Tuning an antibody Fv against ThiS

The target is the thiamine biosynthesis protein ThiS from Verrucomicrobiota, possibly one domain of it: MAAKVIVFMNGKARQVNSDRTVMEIVGEMKLEPSSVLVERNGEALLRQEWGEKKVEHGDRLEFVKVVAGG

The starting antibody Fv is: VH: QVQLVESGGGLIQPGGSLRLSCAVSGFTVSGNSMTWVRQAPGKGLEWVSVIYDDGDTDYADSVVGRFTISRDNSKNTLYLQMNSLRAEDTAVYYCASLVEFDSGNKYFVYWGQGTLVTVSS VL: DIQMTQSPSTLSASVGDRVTITCRASQSISKSLAWYQQKPGKAPKLLIYDASSLLSGVPSRFSGSGSGTEFTLTISSLQPDDFATYYCQQRYGSSPFTFGQGTKVDIK

Computed backbone of the complex, before any changes:
Amino acid sequence: MAAKVIVFMNGKARQVNSDRTVMEIVGEMKLEPSSVLVERNGEALLRQEWGEKKVEHGDRLEFVKVVAGG
Amino acid sequence: QVQLVESGGGLIQPGGSLRLSCAVSGFTVSGNSMTWVRQAPGKGLEWVSVIYDDGDTDYADSVVGRFTISRDNSKNTLYLQMNSLRAEDTAVYYCASLVEFDSGNKYFVYWGQGTLVTVSS
Amino acid sequence: DIQMTQSPSTLSASVGDRVTITCRASQSISKSLAWYQQKPGKAPKLLIYDASSLLSGVPSRFSGSGSGTEFTLTISSLQPDDFATYYCQQRYGSSPFTFGQGTKVDIK
Repeated sequence: MAAKVIVFMNGKARQVNSDRTVMEIVGEMKLEPSSVLVERNGEALLRQEWGEKKVEHGDRLEFVKVVAGG
Repeated sequence: QVQLVESGGGLIQPGGSLRLSCAVSGFTVSGNSMTWVRQAPGKGLEWVSVIYDDGDTDYADSVVGRFTISRDNSKNTLYLQMNSLRAEDTAVYYCASLVEFDSGNKYFVYWGQGTLVTVSS
Repeated sequence: DIQMTQSPSTLSASVGDRVTITCRASQSISKSLAWYQQKPGKAPKLLIYDASSLLSGVPSRFSGSGSGTEFTLTISSLQPDDFATYYCQQRYGSSPFTFGQGTKVDIK
């Protein structure tokens, strides 16, 4: 059974199950995977890691949109 | 990691005013709904006010028109301006944050330790 | 306005006892019910949300049940750390966010 944990998404607290992956959270936030960068607890996550990285209680996720041309 | 610290409580005469502060670390005040809850000595918990993450506010009937909830996002601080204080406003005042759960419901997860307001002649 | 009524107001129990606290809502709140624990001089602590779900880190001896208007909090085997006051709170929709009156659990 997955634990009921609290994570922070760009500073917003949210309860999720600990079996949720970073990719699933990106989808919930309606973010285009190719258009965002993700930091987890201050470390960048490579996009290919998102499908296997599961959240833990207290995780801090920062989502930064990539602006083309910018 | 998360910390909420209330301040600004004290002794005040009826009709007076106080401003309570709640300094927040560990999450952003702007991204989360924030609330004030009070507890009179020896009594239960009473919800006082909320500021939702979209900035909308609401108040308990007992305080509407006298209390104003606000936030300063640059200082990551929640406020409660209390005017026209009455003896029945005497309580410990807690700030608390609402956290959205997978059901869509929001519950009071993070609490400060409270600040005492005493309204007495 | 949704009224929340707890019973009993106080109870005395010994370590190891099974303790049950009841909360009644004046109208259906589905499963939008939380239980909080509060010790003297401390802020409340969320134990149970959505009537029956335990927050991570809450001991498994705590359980919640109910839906609609009738809800229970159960402590299967009371421990010394469990002597406290317990509050239910309805979270149905938007404000106001009404609490029950509280149930104090004292050592026998």

Numbering is sequential along each chain. Antibody residues are marked VH or VL, and unmarked residues belong to the target. The site spans strand residues K4 to F8 and K12 to N17, the turn between them, and loop residues R20 and R60. At the start, CDR-H1 lies against F8 and G11 to A13, CDR-H3 runs along A13 to Q15, and VL meets K4.

All structures and effects here are computed predictions of the interface, not measurements. Each candidate is compared with the working design, the best one so far.

Problem: What do VH F101T and VH D102H do together in CDR-H3?

Solution: They are expected to hurt. VH F101 packs against Q15, while VH D102 hydrogen-bonds to the Q15 backbone and forms a salt bridge with R20. The candidate has no reliable pose, so losing the ring and the negative charge is only a plausible explanation.

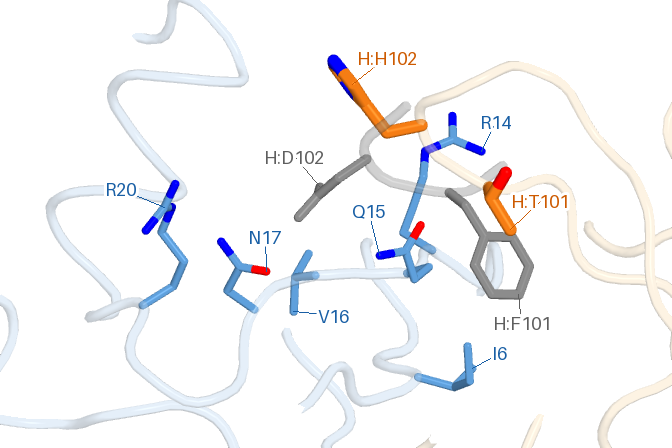
VH F101T and VH D102H near Q15 and R20, with old side chains gray, new ones orange and target residues blue. The close-ups each come from a single predicted structure, whose polar contacts are dashed; only those that persist from model to model count as bonds in the text.

Problem: How does VH F27Y fare in CDR-H1?

Solution: The modelled interaction gets weaker. Phenylalanine rests against F8, and tyrosine adds only a hydroxyl, but the model cannot place this candidate with confidence. The cause is unclear.

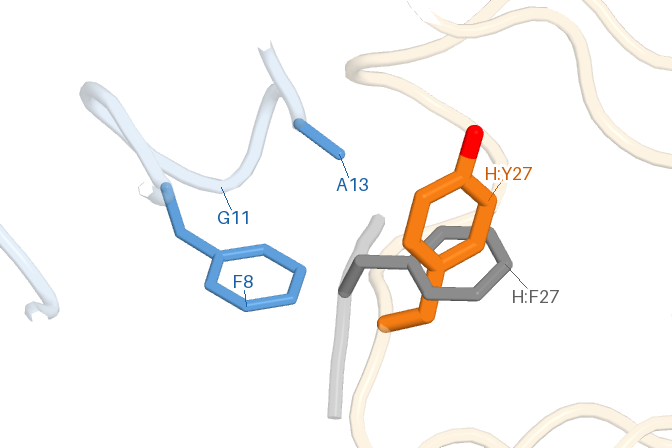
VH F27Y with F8, G11 and A13.

Problem: What follows from adding a methyl group to CDR-H1 with VH G31A?

Solution: The modelled interface improves. Glycine only grazes K12, whereas alanine packs against it. Lysine has a long hydrocarbon stem, which probably suits a small nonpolar neighbor. This candidate becomes the working design.

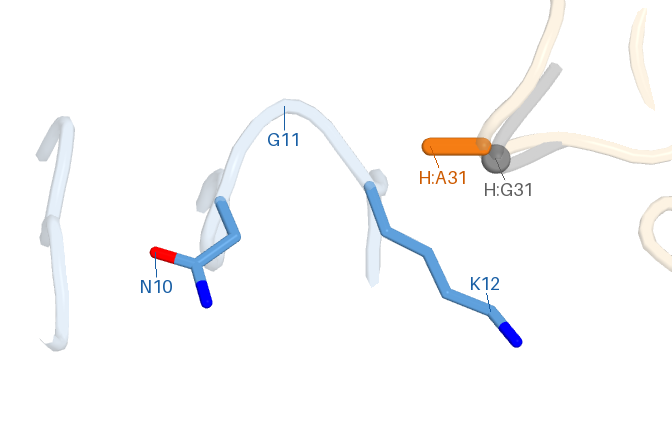
VH G31A with N10, G11 and K12.

Problem: What happens when CDR-H1 takes both VH G26Y and VH N32T?

Solution: The pair is predicted to be very damaging, and no dependable pose emerges. VH G26 makes a backbone hydrogen bond to R60. VH N32 bonds to the backbone of G11 and A13 and packs on K12. The shorter threonine may not reach those partners, though the tyrosine could also be responsible.

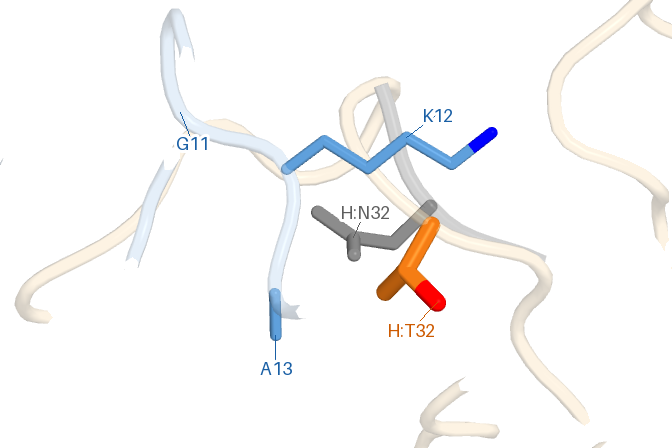
VH N32T, laid onto the working design's pose, with G11, K12 and A13.

Problem: With VH A31 in place, what does VH F27Y do?

Solution: It is again expected to hurt. This time the tyrosine can be placed, keeping F8 and reaching A13 as well. The contacts do not explain the decline, and show that touching more of the target need not help.

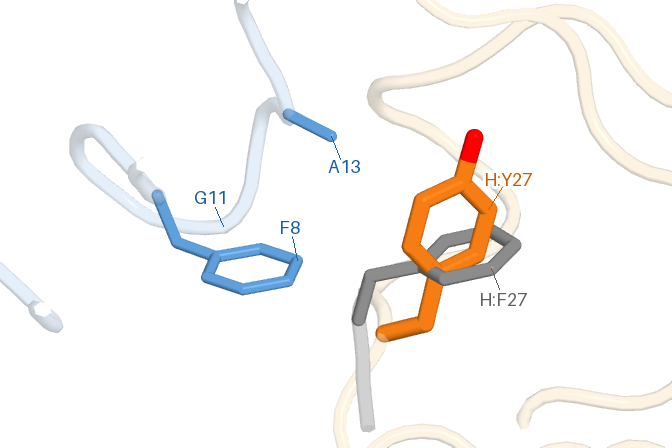
VH F27Y beside F8, G11 and A13.

Problem: What comes of pairing VH G26T with VL S56K in CDR-L2?

Solution: The modelled interface deteriorates sharply, and the pose is uncertain. In the working design, VH G26 bonds to R60 and VL S56 just brushes K4. A new lysine might repel K4, or branched threonine might strain CDR-H1.

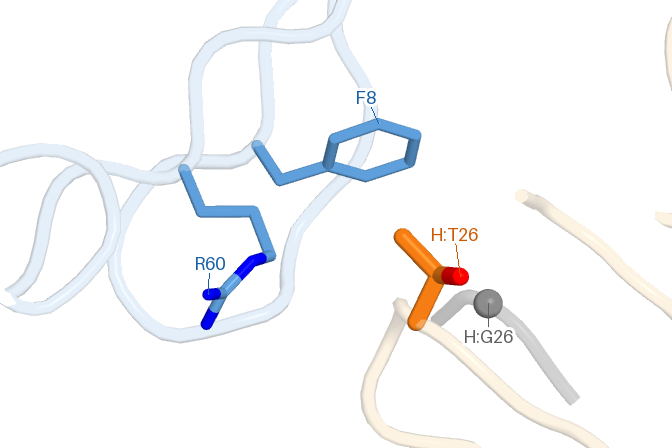
VH G26T with F8 and R60.

Problem: How about VH G26D together with VL L54Y in CDR-L2?

Solution: The modelled interaction gets much stronger. VH D26 keeps the backbone bond to R60, and its charge may suit that arginine, although no salt bridge appears. VL Y54 skims K4, where leucine had no steady contact.

Elsewhere, VL L55 now packs on K4, VL S56 regains a backbone bond with K4, and VH E100 packs on R14 again, while VH T28 loses its backbone pairing with G11. CDR-L2 may be better seated, but neither substitution can take sole credit. Both enter the working design.

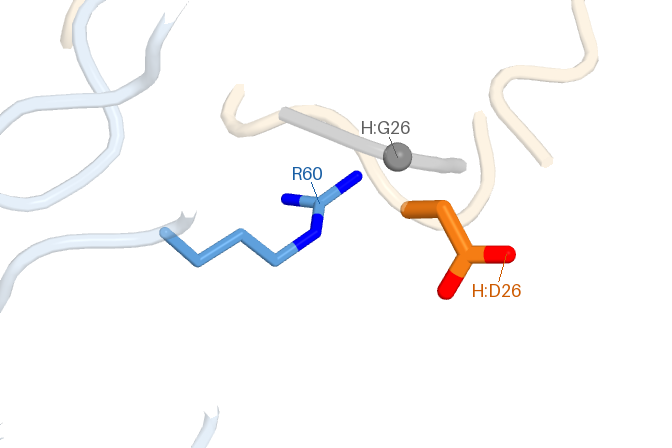
VH G26D with R60.

Problem: What if VH A31E is combined with the reversion VL Y54L?

Solution: This is expected to hurt badly. Glutamate packs on G11 and K12 and adds a backbone hydrogen bond to K12, but forms no salt bridge. VL L54 still skims K4. VH F27 gains A13 and VH V99 gains I6, yet VL L55 loses K4. Looser VL packing or the cost of burying a charge could outweigh the gains.

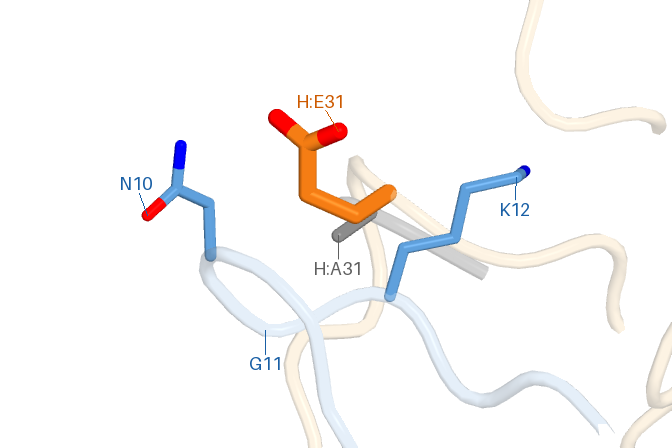
VH A31E with N10, G11 and K12.

Problem: What is the effect of removing a CDR-H3 charge with VH E100Q?

Solution: The modelled interaction gets weaker. Glutamine retains both the packing on R14 and the backbone bond with Q15. With the contacts unchanged, the likely loss is general electrostatic attraction to R14.

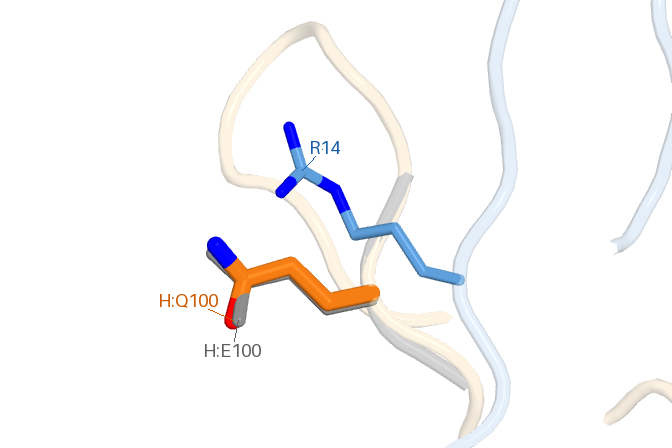
VH E100Q with R14.

Problem: How does CDR-L2 respond to VL L55D and VL S56V?

Solution: The pair is predicted to be highly damaging, leaving no trustworthy pose. VL L55 packs on K4 and I6, and VL S56 pairs with the K4 backbone. Aspartate may seem a match for lysine, but it probably replaces that nonpolar packing poorly. The valine may contribute too.

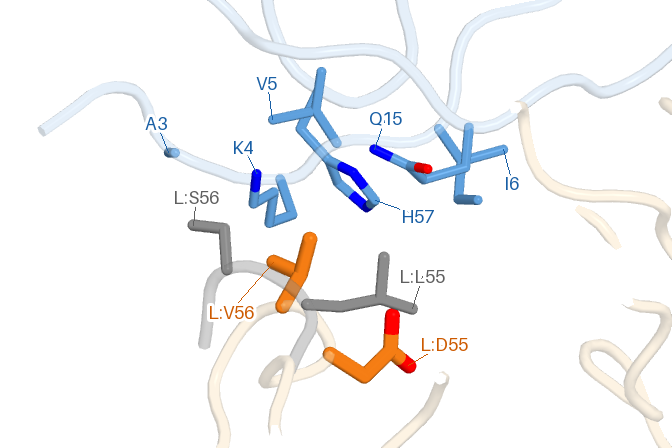
VL L55D and VL S56V, laid onto the working design's pose, with K4, V5 and I6.

Problem: What results from the reversion VH D26G alongside VL L55Q?

Solution: The modelled interface deteriorates greatly, and the antibody cannot be placed reliably. Glycine could make the same R60 bond, as it did earlier, but lacks the charge. Glutamine puts a polar amide where leucine meets K4 and I6. Either could matter.

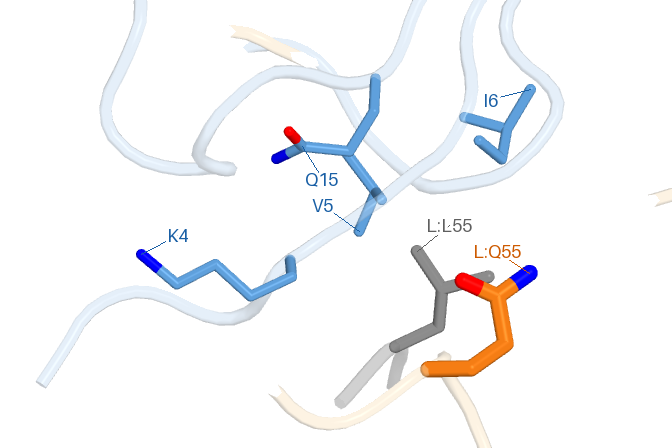
VL L55Q, laid onto the working design's pose, with K4, V5 and I6.

Problem: Where do VH F27N and VL L55Y lead?

Solution: The modelled interaction gets far weaker, with no settled pose. Asparagine removes the ring that meets F8, and tyrosine may be too large for leucine's place against K4 and I6. Their effects cannot be separated.

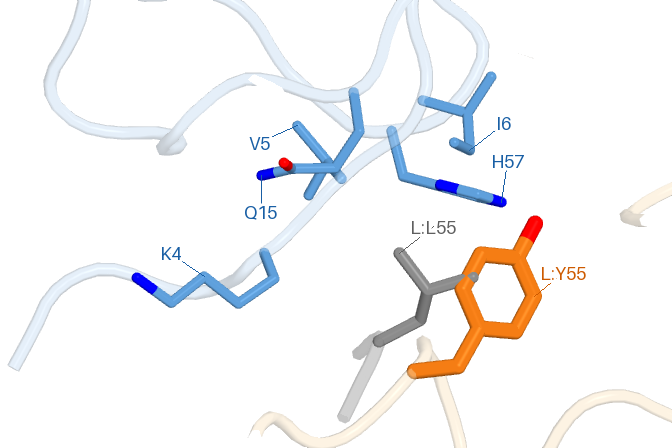
VL L55Y, laid onto the working design's pose, with K4, V5 and I6.

Problem: What does VH N105S change in CDR-H3?

Solution: It is predicted to be tolerated, with about the same result. Neither side chain steadily touches the target. VL S53 picks up packing on K4 without evident benefit, and the working design keeps asparagine.

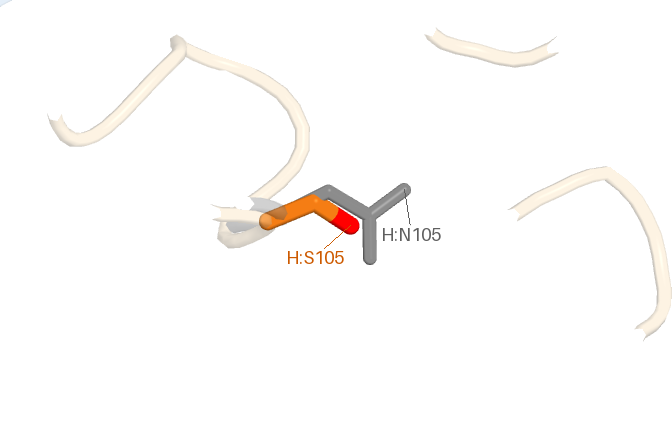
VH N105S, with no target residue close enough to draw.

Problem: How do VH F101N and VL S56L perform together?

Solution: They are expected to hurt substantially. Asparagine still packs on Q15, and leucine keeps the K4 backbone bond while adding A3, V5 and H57. VL Y49 gains packing and a hydrogen bond with Q15, and VL Y54 pairs with the K4 backbone. However, VH D102 loses its backbone bond to Q15. That loss, or the missing ring, may count for more than the additions.

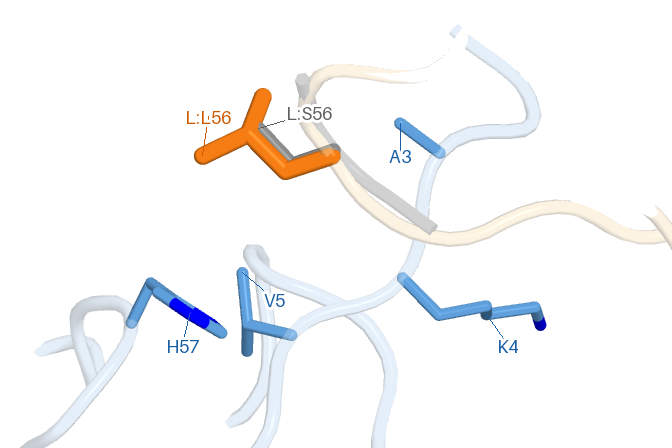
VL S56L with A3, K4, V5 and H57.

Problem: What happens with the larger side chains of VH F27W and VH V99Y?

Solution: The modelled interface deteriorates markedly, and the pose is unresolved. VH F27 sits against F8, and VH V99 in CDR-H3 against A13 and R14. Crowding at either spot is a reasonable guess.

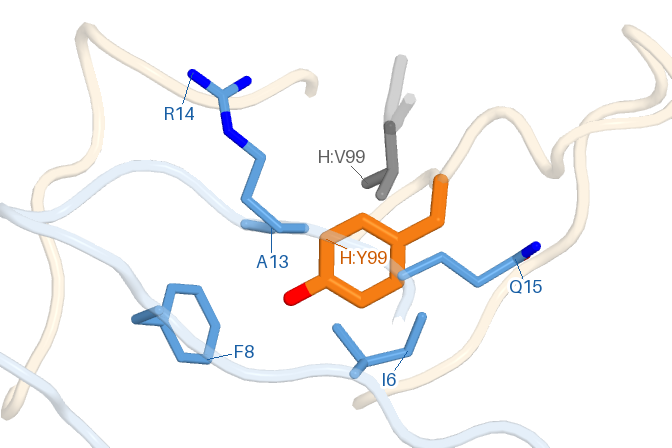
VH V99Y with I6, F8, A13, R14 and Q15.

Problem: What about VH N32Y with VH Y110V in CDR-H3?

Solution: These are predicted to be severely damaging, and no convincing pose results. The first removes the amide suited to bonding with G11 and A13. The second removes a ring that packs on F8. Either loss could unseat the antibody.

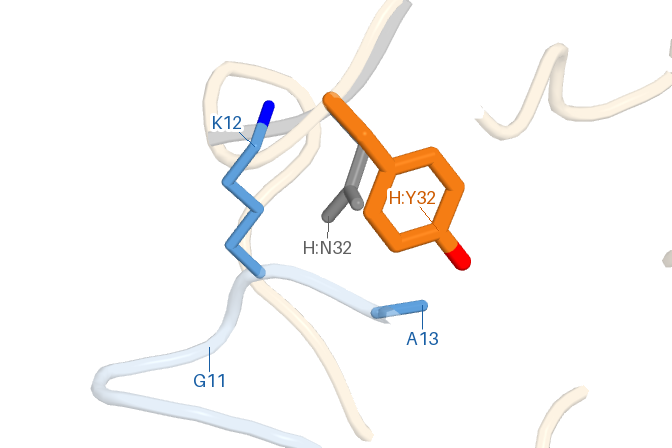
VH N32Y, laid onto the working design's pose, with G11, K12 and A13.

Problem: What does VH F27Y do alongside the framework substitution VL Y49F?

Solution: The combination is predicted to be advantageous. VH Y27 packs on F8 and A13, and VL F49 keeps K4 while adding Q15. VH D102 also gains V16, and VL L55 gains V5. Since VH F27Y alone hurt twice, it is tempting to credit VL Y49F, but that substitution is never tested alone and the background has changed. Both are kept.

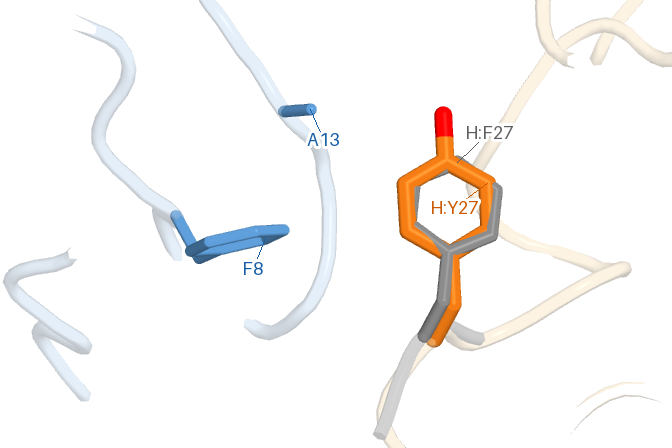
VH F27Y with F8 and A13.

This candidate is the best overall, with a confidently modelled interface and a predicted interaction far stronger than at the start. It carries VH G26D, VH F27Y, VH G31A, VL Y49F and VL L54Y.

Its sequence is: VH: QVQLVESGGGLIQPGGSLRLSCAVSDYTVSANSMTWVRQAPGKGLEWVSVIYDDGDTDYADSVVGRFTISRDNSKNTLYLQMNSLRAEDTAVYYCASLVEFDSGNKYFVYWGQGTLVTVSS VL: DIQMTQSPSTLSASVGDRVTITCRASQSISKSLAWYQQKPGKAPKLLIFDASSYLSGVPSRFSGSGSGTEFTLTISSLQPDDFATYYCQQRYGSSPFTFGQGTKVDIK

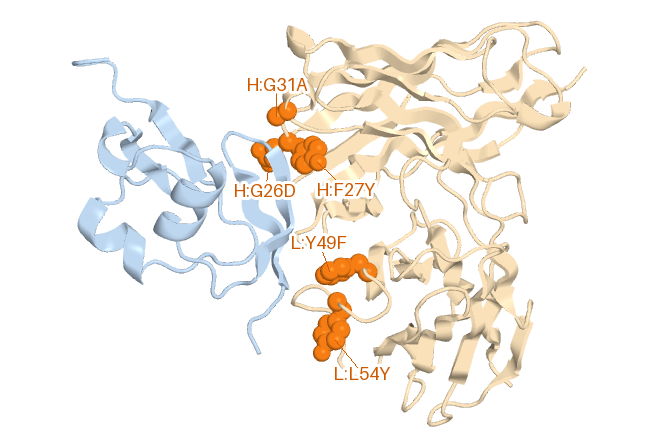
The final complex, with the target pale blue, the antibody pale orange and side chains that differ from the start as orange spheres.

The predictions favor a binder that combines backbone hydrogen bonds with closely fitted packing. Around F8, that means rings at VH 27 and VH 110, with tyrosine at VH 27 succeeding only in combination. Along G11 to R14, it means alanine at VH 31, asparagine at VH 32 and compact valine at VH 99, with VH F101 against Q15. At K4 to I6, the favored arrangement is leucine at VL 55 and serine at VL 56, supported by rings at VL 49 and VL 54.

The site is rich in positive charge, and the best design answers with VH D53 at K12, VH E100 at R14, VH D102 at R14 and R20, and VH D26 near R60. The predictions argue against neutralizing VH E100. Less certainly, because these substitutions come in pairs, they also disfavor replacing VH N32 or VH F101, adding bulk at VH 99, placing polar or larger residues at VL 55, and adding an acid simply because a lysine is nearby.